The target is glucosamine 6-phosphate N-acetyltransferase from Trichoplax.

Target sequence: MADESSTTALYDCKLLADLDFGTLNLKLPSGSSPLNPSPSLVVRPLQRDDFDKGYLQLLSNLTEVGDVTKEMFYKRFDHMKSWQNSHFVTVIEDTSTGKIIGNTTLVIEQKFIHCATYRGRIEDVIVDDAYRGKQLAKILVGSMVLLSEKVDCYKLTLECTEDYMPFYQKFGLATNQSRYMQKKFFDVKS

Starting nanobody, numbered sequentially along the chain: QVQLVESGGGSAQPGGSLRLSCAVSGSILAGSAVGWFRQAPGKQRELVARILINFDFTNYADSVKGRFTISRDNGWNTVYLQSNSLKPEDSAVYYCNVRKAEYGTTDVYDYWGQGTQVTVSS

Computed backbone of the complex, before any changes:
Amino acid sequence: MADESSTTALYDCKLLADLDFGTLNLKLPSGSSPLNPSPSLVVRPLQRDDFDKGYLQLLSNLTEVGDVTKEMFYKRFDHMKSWQNSHFVTVIEDTSTGKIIGNTTLVIEQKFIHCATYRGRIEDVIVDDAYRGKQLAKILVGSMVLLSEKVDCYKLTLECTEDYMPFYQKFGLATNQSRYMQKKFFDVKS
Amino acid sequence: QVQLVESGGGSAQPGGSLRLSCAVSGSILAGSAVGWFRQAPGKQRELVARILINFDFTNYADSVKGRFTISRDNGWNTVYLQSNSLKPEDSAVYYCNVRKAEYGTTDVYDYWGQGTQVTVSS
């Protein structure tokens, strides 16, 4: 039996429950909600035991994950949790299979500018291919947009390829004159 | 690598329909996109339709909205373009494209098929 700490959530689920999803114009079946978009699908904070629910396997469809042990995952999880409201990693669990099938991360950057407020950054958005047609990406991204506003971010950012711009533009994100610049310190295999 | 083979082209009468297929082999990442482009003689290659791997999100050129539909099978082995209400201006070589993109980088790789001819009589 996993100890009770293995089901500890990364952040307070009330932050999701209190969001005004009405602004997202979701077309959900009767009797469902944004946090329960179908009878078996639950939108919630990442939990410590999600390591055993295929979380890293889902992420491997985005990019290289490598050999992440349970110990490594727990250490990172516990560190993120120790900085309250620094990482809102939000998942979708299919309770009928016990698997994580969706993810989004909202990273909160503390700033001194703009009266010492915050900036949000969305990362790691993915929905399992088998779950298309359920507006899950819209729920994931939309919830992080709403959460950014709720936690007093002055701005929300992300980066994406040109192909994905029309999707994100539906949430009010727009390009500007800035350029993304990177320096790689090791090769990443896809 | 990604390899693409188009099929389903041919001749049609105005108002007719054709269904184009693109057989996709090789690994593609969730950040990738699949699209159909076309090129008429003397014109630049233009986007017709695109579908995003991660979100199953589609978008279309204005000239084909309501007439063309992009779709795919489970597993992304085949991507389709259902082309209805064909017009002479739809005549072109149609190319399947995969834009393979790793999340969190600017590394984008385009893969193209050989093309399939669509001819709509005037």

All structures here are computed, and so is every reported effect, which rests on how a structure prediction model scores the interface; nothing has been measured.

## Candidate 1: G31S and F55A

The starting design is the first reference. In CDR1, G31 only grazes target Y164, and the replacement is serine. In CDR2, F55 lies against target V125, A137, Y164, F167 and Y168, and alanine takes its place.

The G31S/F55A variant's predicted affinity probably sinks below the reference, which stays as it was. The model finds no dependable placement for the variant, so there are no new contacts to read. A likely reason is size: alanine is too small to fill the space of a phenylalanine ring among these largely nonpolar residues.

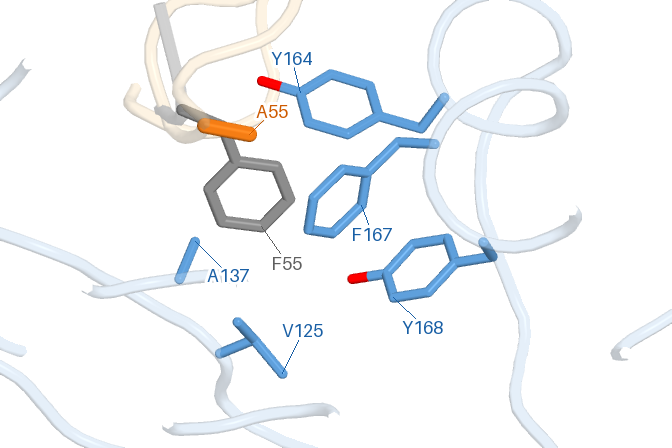
Close-up of F55A, old side chain gray and new one orange, with target V125, A137, Y164, F167 and Y168 in blue. Only one of the repeated predictions is pictured each time, with dashes for its possible hydrogen bonds; the text follows the consensus of the predictions, so the two can differ.

## Candidate 2: R50M and I53V

Both replacements are in CDR2. R50 packs against target D163 and forms a salt bridge with it; methionine has no charge to do so. I53 lightly touches target D129 and Y164, and valine is a slightly smaller side chain of the same kind.

The grip of the R50M/I53V variant on the target is predicted to tighten, and both replacements enter the reference. M50 now only brushes D163, while V53 keeps the light contacts of I53. Elsewhere, the binder's A30 gains packing on target L62 and V108 on T161. The lost salt bridge may cost little because the binder's R99 still offers D163 a positive charge, but the contacts do not show where the gain comes from.

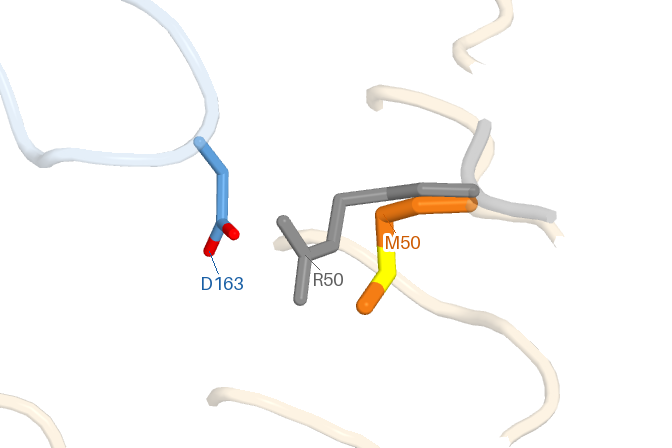
Close-up of R50M beside target D163.

## Candidate 3: S32T and N59D

S32, in CDR1, hydrogen-bonds to target Y164 through its own backbone. Threonine adds a methyl group there. N59, at the far end of CDR2, lightly touches target P166, and aspartate makes it negatively charged.

Computed S32T/N59D vs. the reference: the expected outcome is negative for binding. The reference is unchanged. No reliable pose emerges, so the two replacements cannot be told apart. One possibility is that the extra bulk at 32 is hard to fit so close to the target.

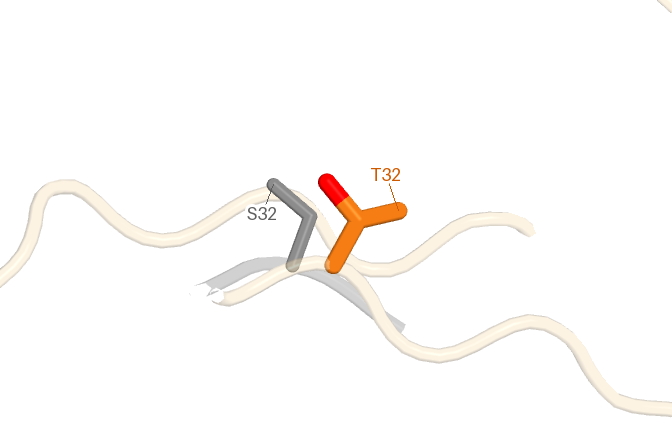
Close-up of S32T, with no target residue near enough to be drawn.

## Candidate 4: F55Y, D56S and G104A

F55 still fills its place against target V125, A137, Y164, F167 and Y168; tyrosine keeps the ring and adds a hydroxyl. Next to it, D56 packs on target R132 and G133, and its side chain hydrogen-bonds to the backbone of G133; serine is shorter and uncharged. In CDR3, G104 grazes target Y180, and alanine adds a methyl group.

The F55Y/D56S/G104A variant's predicted affinity probably sinks far below the reference, which is kept. Again the model does not settle on a pose. Part of the drop may come from D56S, since serine brings no negative charge to R132, but the three replacements were not separated.

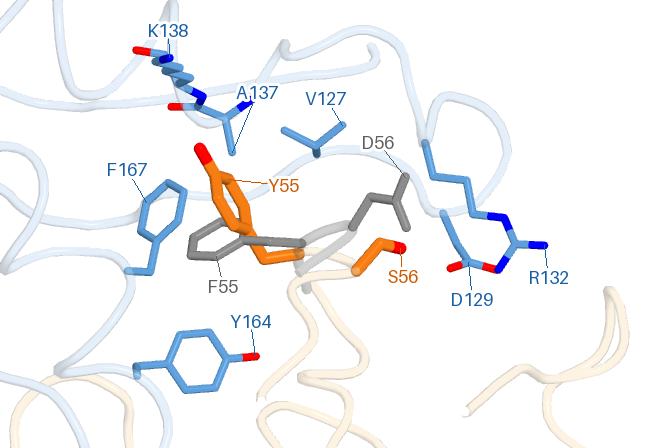
Close-up of F55Y and D56S, the variant laid onto the earlier design's pose, with target V127, D129, R132, A137, K138, Y164 and F167.

## Candidate 5: L52H, N54V and D56S

All three replacements are in CDR2. L52 packs on target D163 and Y164, and histidine is more polar. N54 packs on target I126 and Y164, its side chain hydrogen-bonds to the backbone of V125 and V127, and its backbone bonds to Y164; valine has no polar side-chain group. D56 sits at target R132 and G133 as before, with serine again the replacement.

The grip of the L52H/N54V/D56S variant on the target is predicted to loosen greatly. The reference does not change. With no trustworthy pose, the blame cannot be divided, though the missing charge opposite R132 is again a plausible contributor.

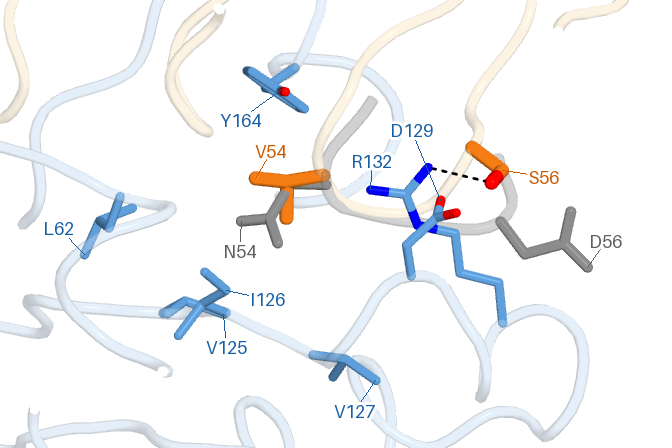
Close-up of N54V and D56S, with target L62, V125, I126, V127, D129, R132 and Y164.

## Candidate 6: N54D and R99Y

N54 has the same contacts with target V125, I126, V127 and Y164; aspartate is similar in size but negatively charged. R99, in CDR3, packs on target D163 and forms a salt bridge with it. Tyrosine offers a ring instead of a positive charge.

Computed N54D/R99Y vs. the reference: the predicted outcome is negative for binding, and neither replacement is kept. The variant's placement is too uncertain to list contacts. Losing the positive charge that faces D163 is a likely factor, although N54D could contribute too.

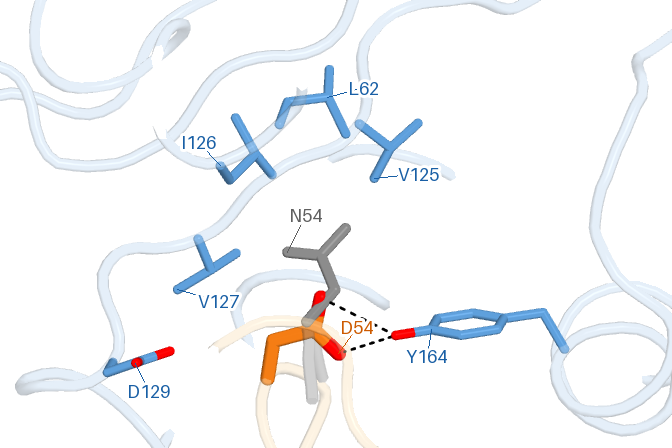
Close-up of N54D, with target L62, V125, I126, V127, D129 and Y164.

## Candidate 7: F57L and Y103R

F57, in CDR2, packs on target P166, F167 and K170; leucine is nonpolar but has no ring. Y103, in CDR3, packs on target L62, E123 and D124, and its side chain hydrogen-bonds to the backbone of V125. Arginine is longer and positively charged.

The F57L/Y103R variant's modelled affinity probably sinks below the reference, which remains in place. Here a pose is available, and the binder has shifted. L57 keeps only F167, while R103 packs on target E64 and bonds to the backbone of S60. The backbones of V53 and N54 gain hydrogen bonds to R132, but D56 loses its bond to G133 and A30 its packing on N61. Leucine's smaller contact surface may be part of the reason.

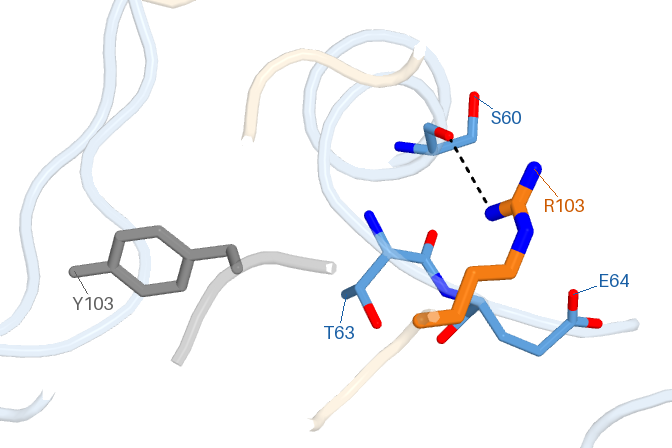
Close-up of Y103R, the old binder laid onto the new pose, with target S60, T63 and E64.

## Candidate 8: N54G and T105H

N54 still holds its bonds to target V125, V127 and Y164. Glycine removes the whole side chain. T105, in CDR3, lightly touches target T161 and Q182, and histidine is a larger, aromatic replacement.

The grip of the N54G/T105H variant on the target is predicted to tighten, and both replacements join the reference. G54 now hydrogen-bonds to target D129 through its backbone, V53 packs on D129, D56 bonds to the backbone of K134, and T106 packs on Y180. H105 only grazes T63. A30 loses its hydrogen bonds to N61 and Y164 and its packing on L62. Glycine's small size may let this part of CDR2 sit closer to D129, though the share due to T105H is unknown.

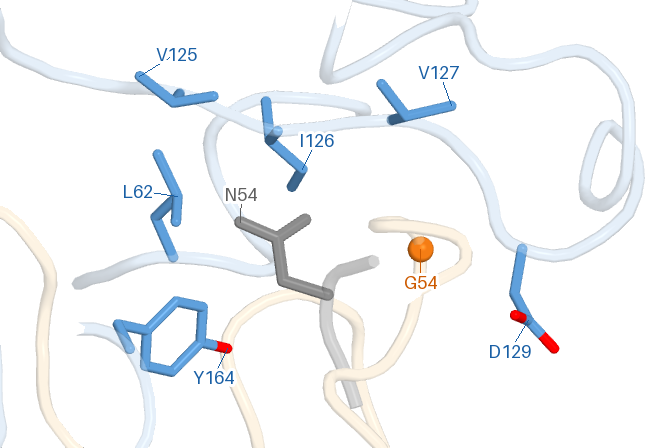
Close-up of N54G, with target L62, V125, I126, V127, D129 and Y164.

## Candidate 9: N59D and Y109W

N59 now packs on target P166, and aspartate is the replacement once more. Y109, late in CDR3, packs on target S190; tryptophan is bulkier.

Computed N59D/Y109W vs. the reference: the expected outcome is flat for binding, and the reference stays without these replacements. D59 keeps the packing on P166, while W109 has no lasting contact. M50 gains packing on D163 and L52 on F167. The preserved contact at P166 fits a level result, as does a modest role for the one at S190.

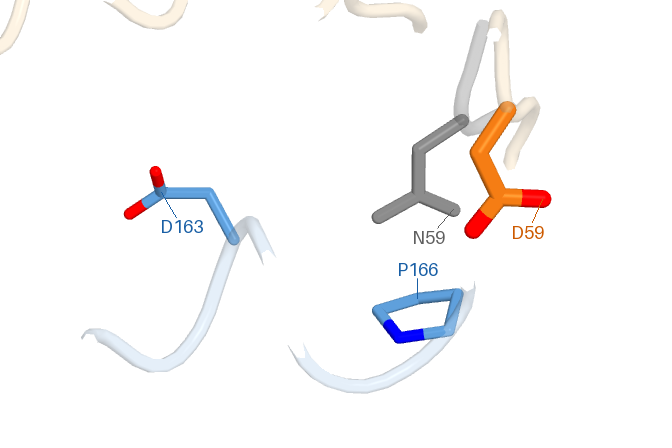
Close-up of N59D, with target D163 and P166.

## Candidate 10: L52I and A101S

L52 packs on target D163 and Y164. Isoleucine is equally nonpolar but branches closer to the backbone. A101, in CDR3, packs on target T161, and serine is a small polar replacement.

The L52I/A101S variant's predicted affinity probably sinks below the reference, which carries on unchanged. I52 keeps Y164 but not D163, and S101 just reaches L62. Nearby, E102 loses its hydrogen bond and packing at T63, and Y103 exchanges E123 for E64. The different shape of isoleucine may explain the lost contact with D163, but the pair does not isolate its effect.

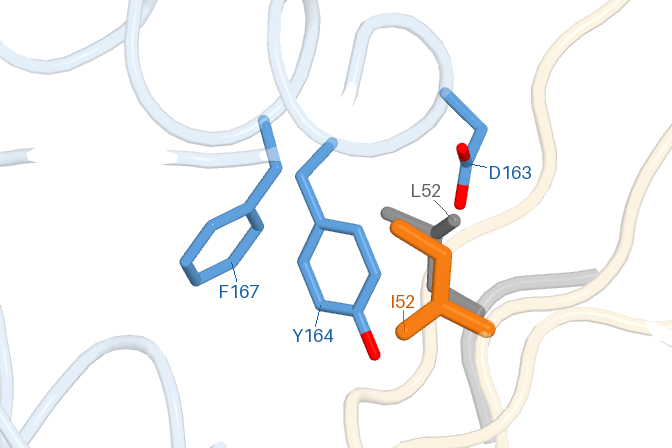
Close-up of L52I, with target D163, Y164 and F167.

## Candidate 11: G31I, M50N and A101S

G31 hydrogen-bonds to target Y164 through its backbone, and isoleucine adds a large nonpolar side chain. M50 lightly touches target D163; asparagine is shorter and polar. A101 packs on target T161, with serine again the replacement.

The grip of the G31I/M50N/A101S variant on the target is predicted to tighten, and all three replacements enter the reference. I31 has no steady contact, N50 still only brushes D163, and S101 lightly meets L62. E102 again loses T63, while S32 gains packing on Y164, T106 on E159 and V108 on T161. Polar asparagine may suit the acid D163 better than methionine does, but no replacement is isolated.

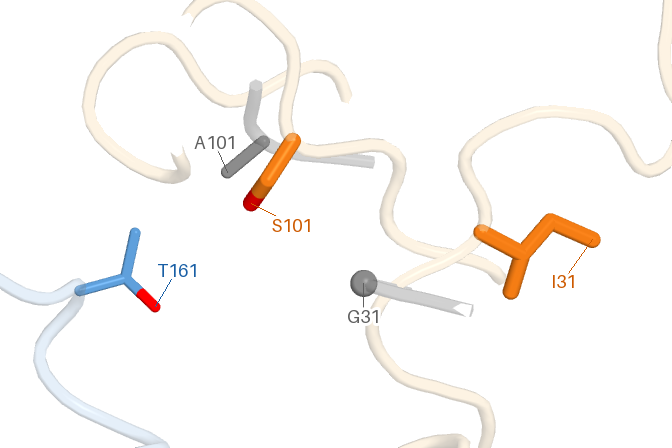
Close-up of G31I and A101S, the old binder laid onto the new pose, with target T161.

## Candidate 12: G54A and F55L

G54 lightly touches target V127, D129 and A137, and alanine adds one methyl group. F55 packs on target V125, A137, Y164 and F167; leucine is nonpolar but not aromatic.

Computed G54A/F55L vs. the reference: the predicted outcome is strongly negative for binding, and the reference is retained. No clear pose is available. Leucine's lack of a ring beside Y164 and F167 may matter, but added bulk at 54 could too.

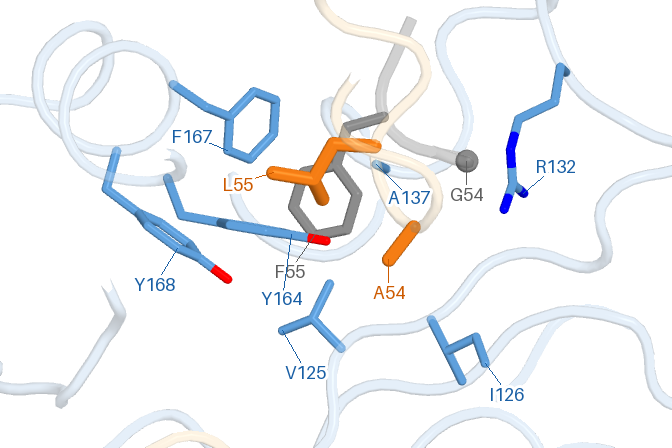
Close-up of G54A and F55L, with target V125, I126, R132, A137, Y164, F167 and Y168.

## Candidate 13: S32N and L52R

S32 packs on target Y164 and bonds to it through its backbone; asparagine is larger. L52 packs on target D163 and Y164, and arginine is long and positively charged.

The S32N/L52R variant's modelled affinity probably sinks far below the reference, so neither replacement is taken up. The prediction gives no firm placement. Arginine could in principle attract D163, but it gives up leucine's compact nonpolar side chain, which may be what this spot needs.

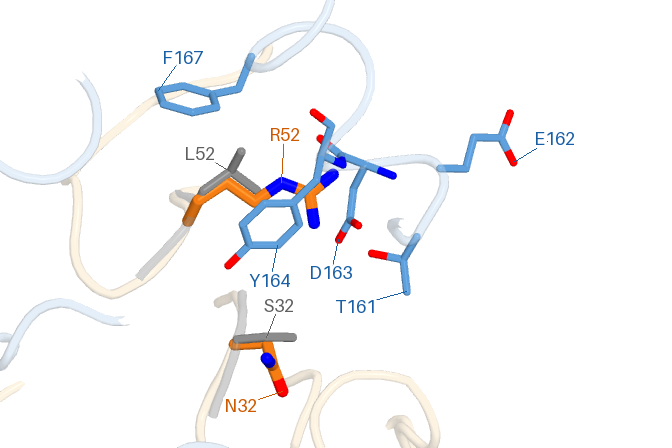
Close-up of S32N and L52R, the variant laid onto the earlier design's pose, with target T161, E162, D163, Y164 and F167.

## Candidate 14: G54M and G104M

G54 lightly touches target V127, D129 and A137, while G104, in CDR3, grazes L62. Methionine gives each a long, nonpolar side chain.

The grip of the G54M/G104M variant on the target is predicted to loosen greatly. The reference holds. The model cannot place this variant confidently, and crowding at one or both glycines is a reasonable inference.

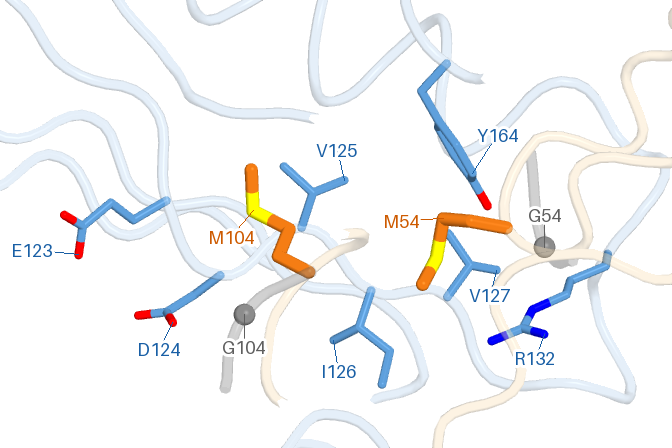
Close-up of G54M and G104M, with target E123, D124, V125, I126, V127, R132 and Y164.

## Candidate 15: V34M and E102K

V34, in CDR1, has no steady contact with the target, and methionine is longer. E102, in CDR3, lightly touches target L62. Lysine reverses its charge.

Computed V34M/E102K vs. the reference: the expected outcome is positive for binding, and both replacements are carried forward. M34 still does not touch the target. K102 hydrogen-bonds to T63 through its backbone, though its charge lies near the like charge of K184. S101 now packs on L62, Y103 on V188, and H105 hydrogen-bonds to Y164, while S32 loses its packing there. Charge at 102 does not explain the gain; the new contacts around it may.

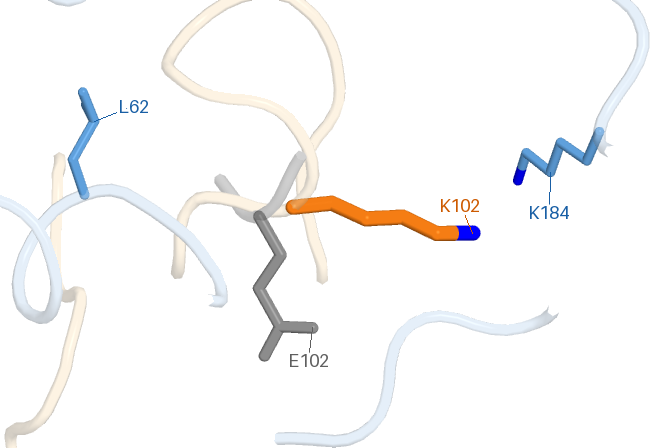
Close-up of E102K, with target L62 and K184.

## Candidate 16: L52Y and G54F

L52 packs on target D163 and Y164; tyrosine is larger and carries a hydroxyl. G54 lightly touches target V127, D129 and A137, and phenylalanine puts a full ring there.

The L52Y/G54F variant's predicted affinity probably sinks far below the reference, which is left as it is. No pose can be trusted. Two large rings in place of leucine and glycine may simply take up too much room.

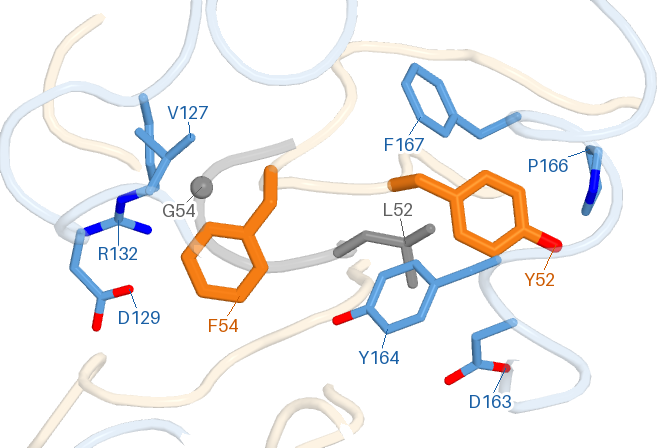
Close-up of L52Y and G54F, with target V127, D129, R132, D163, Y164, P166 and F167.

## Candidate 17: A33G, D56E and Y103F

A33, in CDR1, lightly touches target D163, and glycine removes its methyl group. D56 packs on target R132 and G133, and its side chain bonds to the backbone of G133, K134 and Q135; glutamate keeps the charge on a longer chain. Y103 packs on target K184 and V188, and phenylalanine lacks its hydroxyl.

The grip of the A33G/D56E/Y103F variant on the target is predicted to loosen greatly, and the reference survives intact. E56 keeps its three bonds but not the packing on R132, F103 keeps both its contacts, and G33 has none. H105 loses its hydrogen bond to Y164. The longer glutamate may fit less well beside R132, but the surviving contacts do not explain so large a drop.

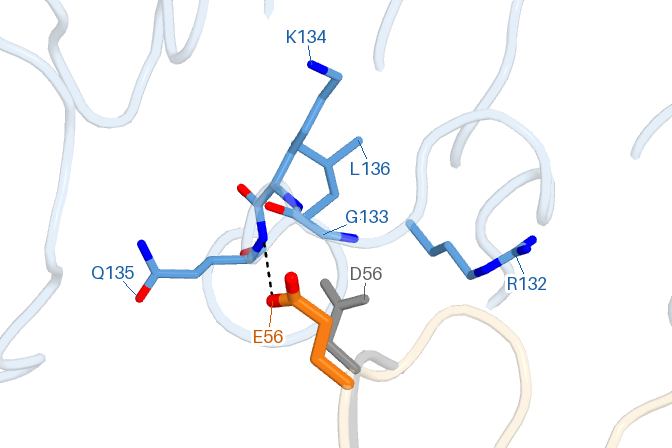
Close-up of D56E, with target R132, G133, K134, Q135 and L136.

## Final design

The overall best is the reference from candidate 15. It is predicted to be far better than the starting design, with moderate confidence in its modelled interface.

Final nanobody sequence: QVQLVESGGGSAQPGGSLRLSCAVSGSILAISAMGWFRQAPGKQRELVANILVGFDFTNYADSVKGRFTISRDNGWNTVYLQSNSLKPEDSAVYYCNVRKSKYGHTDVYDYWGQGTQVTVSS

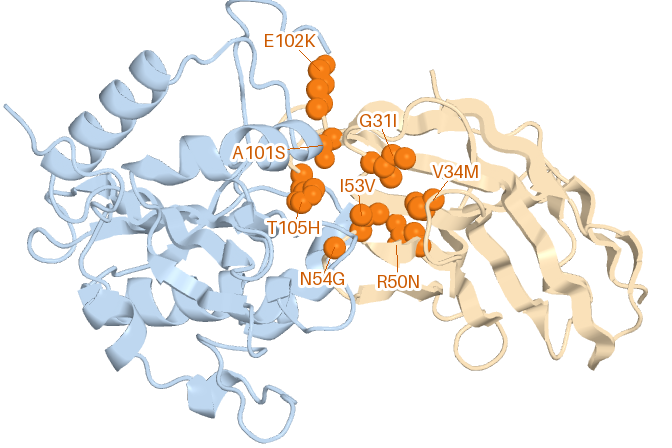
The whole final complex, target pale blue and binder pale orange, with orange spheres for the side chains that differ from the start.

## What this target wants from a binder

The predictions favor a CDR2 built closely around the target's nonpolar and aromatic patch. Position 55 wants phenylalanine: alanine, tyrosine and leucine all came out lower, though always with other replacements. F57 extends this contact to P166, F167 and K170, and its one test, as leucine, also fell in company. Position 52 favors leucine against D163 and Y164; histidine, isoleucine, arginine and tyrosine each appeared in weaker variants.

Position 54 favors glycine. Asparagine worked earlier, but alanine, methionine and phenylalanine all accompanied large predicted losses once glycine was there, so bulk is best avoided. Position 56 favors aspartate, facing R132 and bonding to the backbone of G133, K134 and Q135. Serine loses the charge, and glutamate did not prove an equal substitute in its one combination.

The acid D163 favors a positive charge from R99, with polar N50 alongside; a second arginine at 50 is not needed. R72 also pairs with target D129, though this was never tested. In CDR1, small S32 is the safer choice, since threonine and asparagine both came with losses. Position 59 looks more tolerant, as aspartate there was level in one pairing.

In CDR3, the predictions favor H105 near L62, T161 and Y164, and Y103 against K184 and V188. K102 belongs to the best design despite its proximity to K184, so its benefit should not be read as charge pairing. Glycine at 104 is prudent to keep, since both larger replacements came with big losses, though neither was tested alone.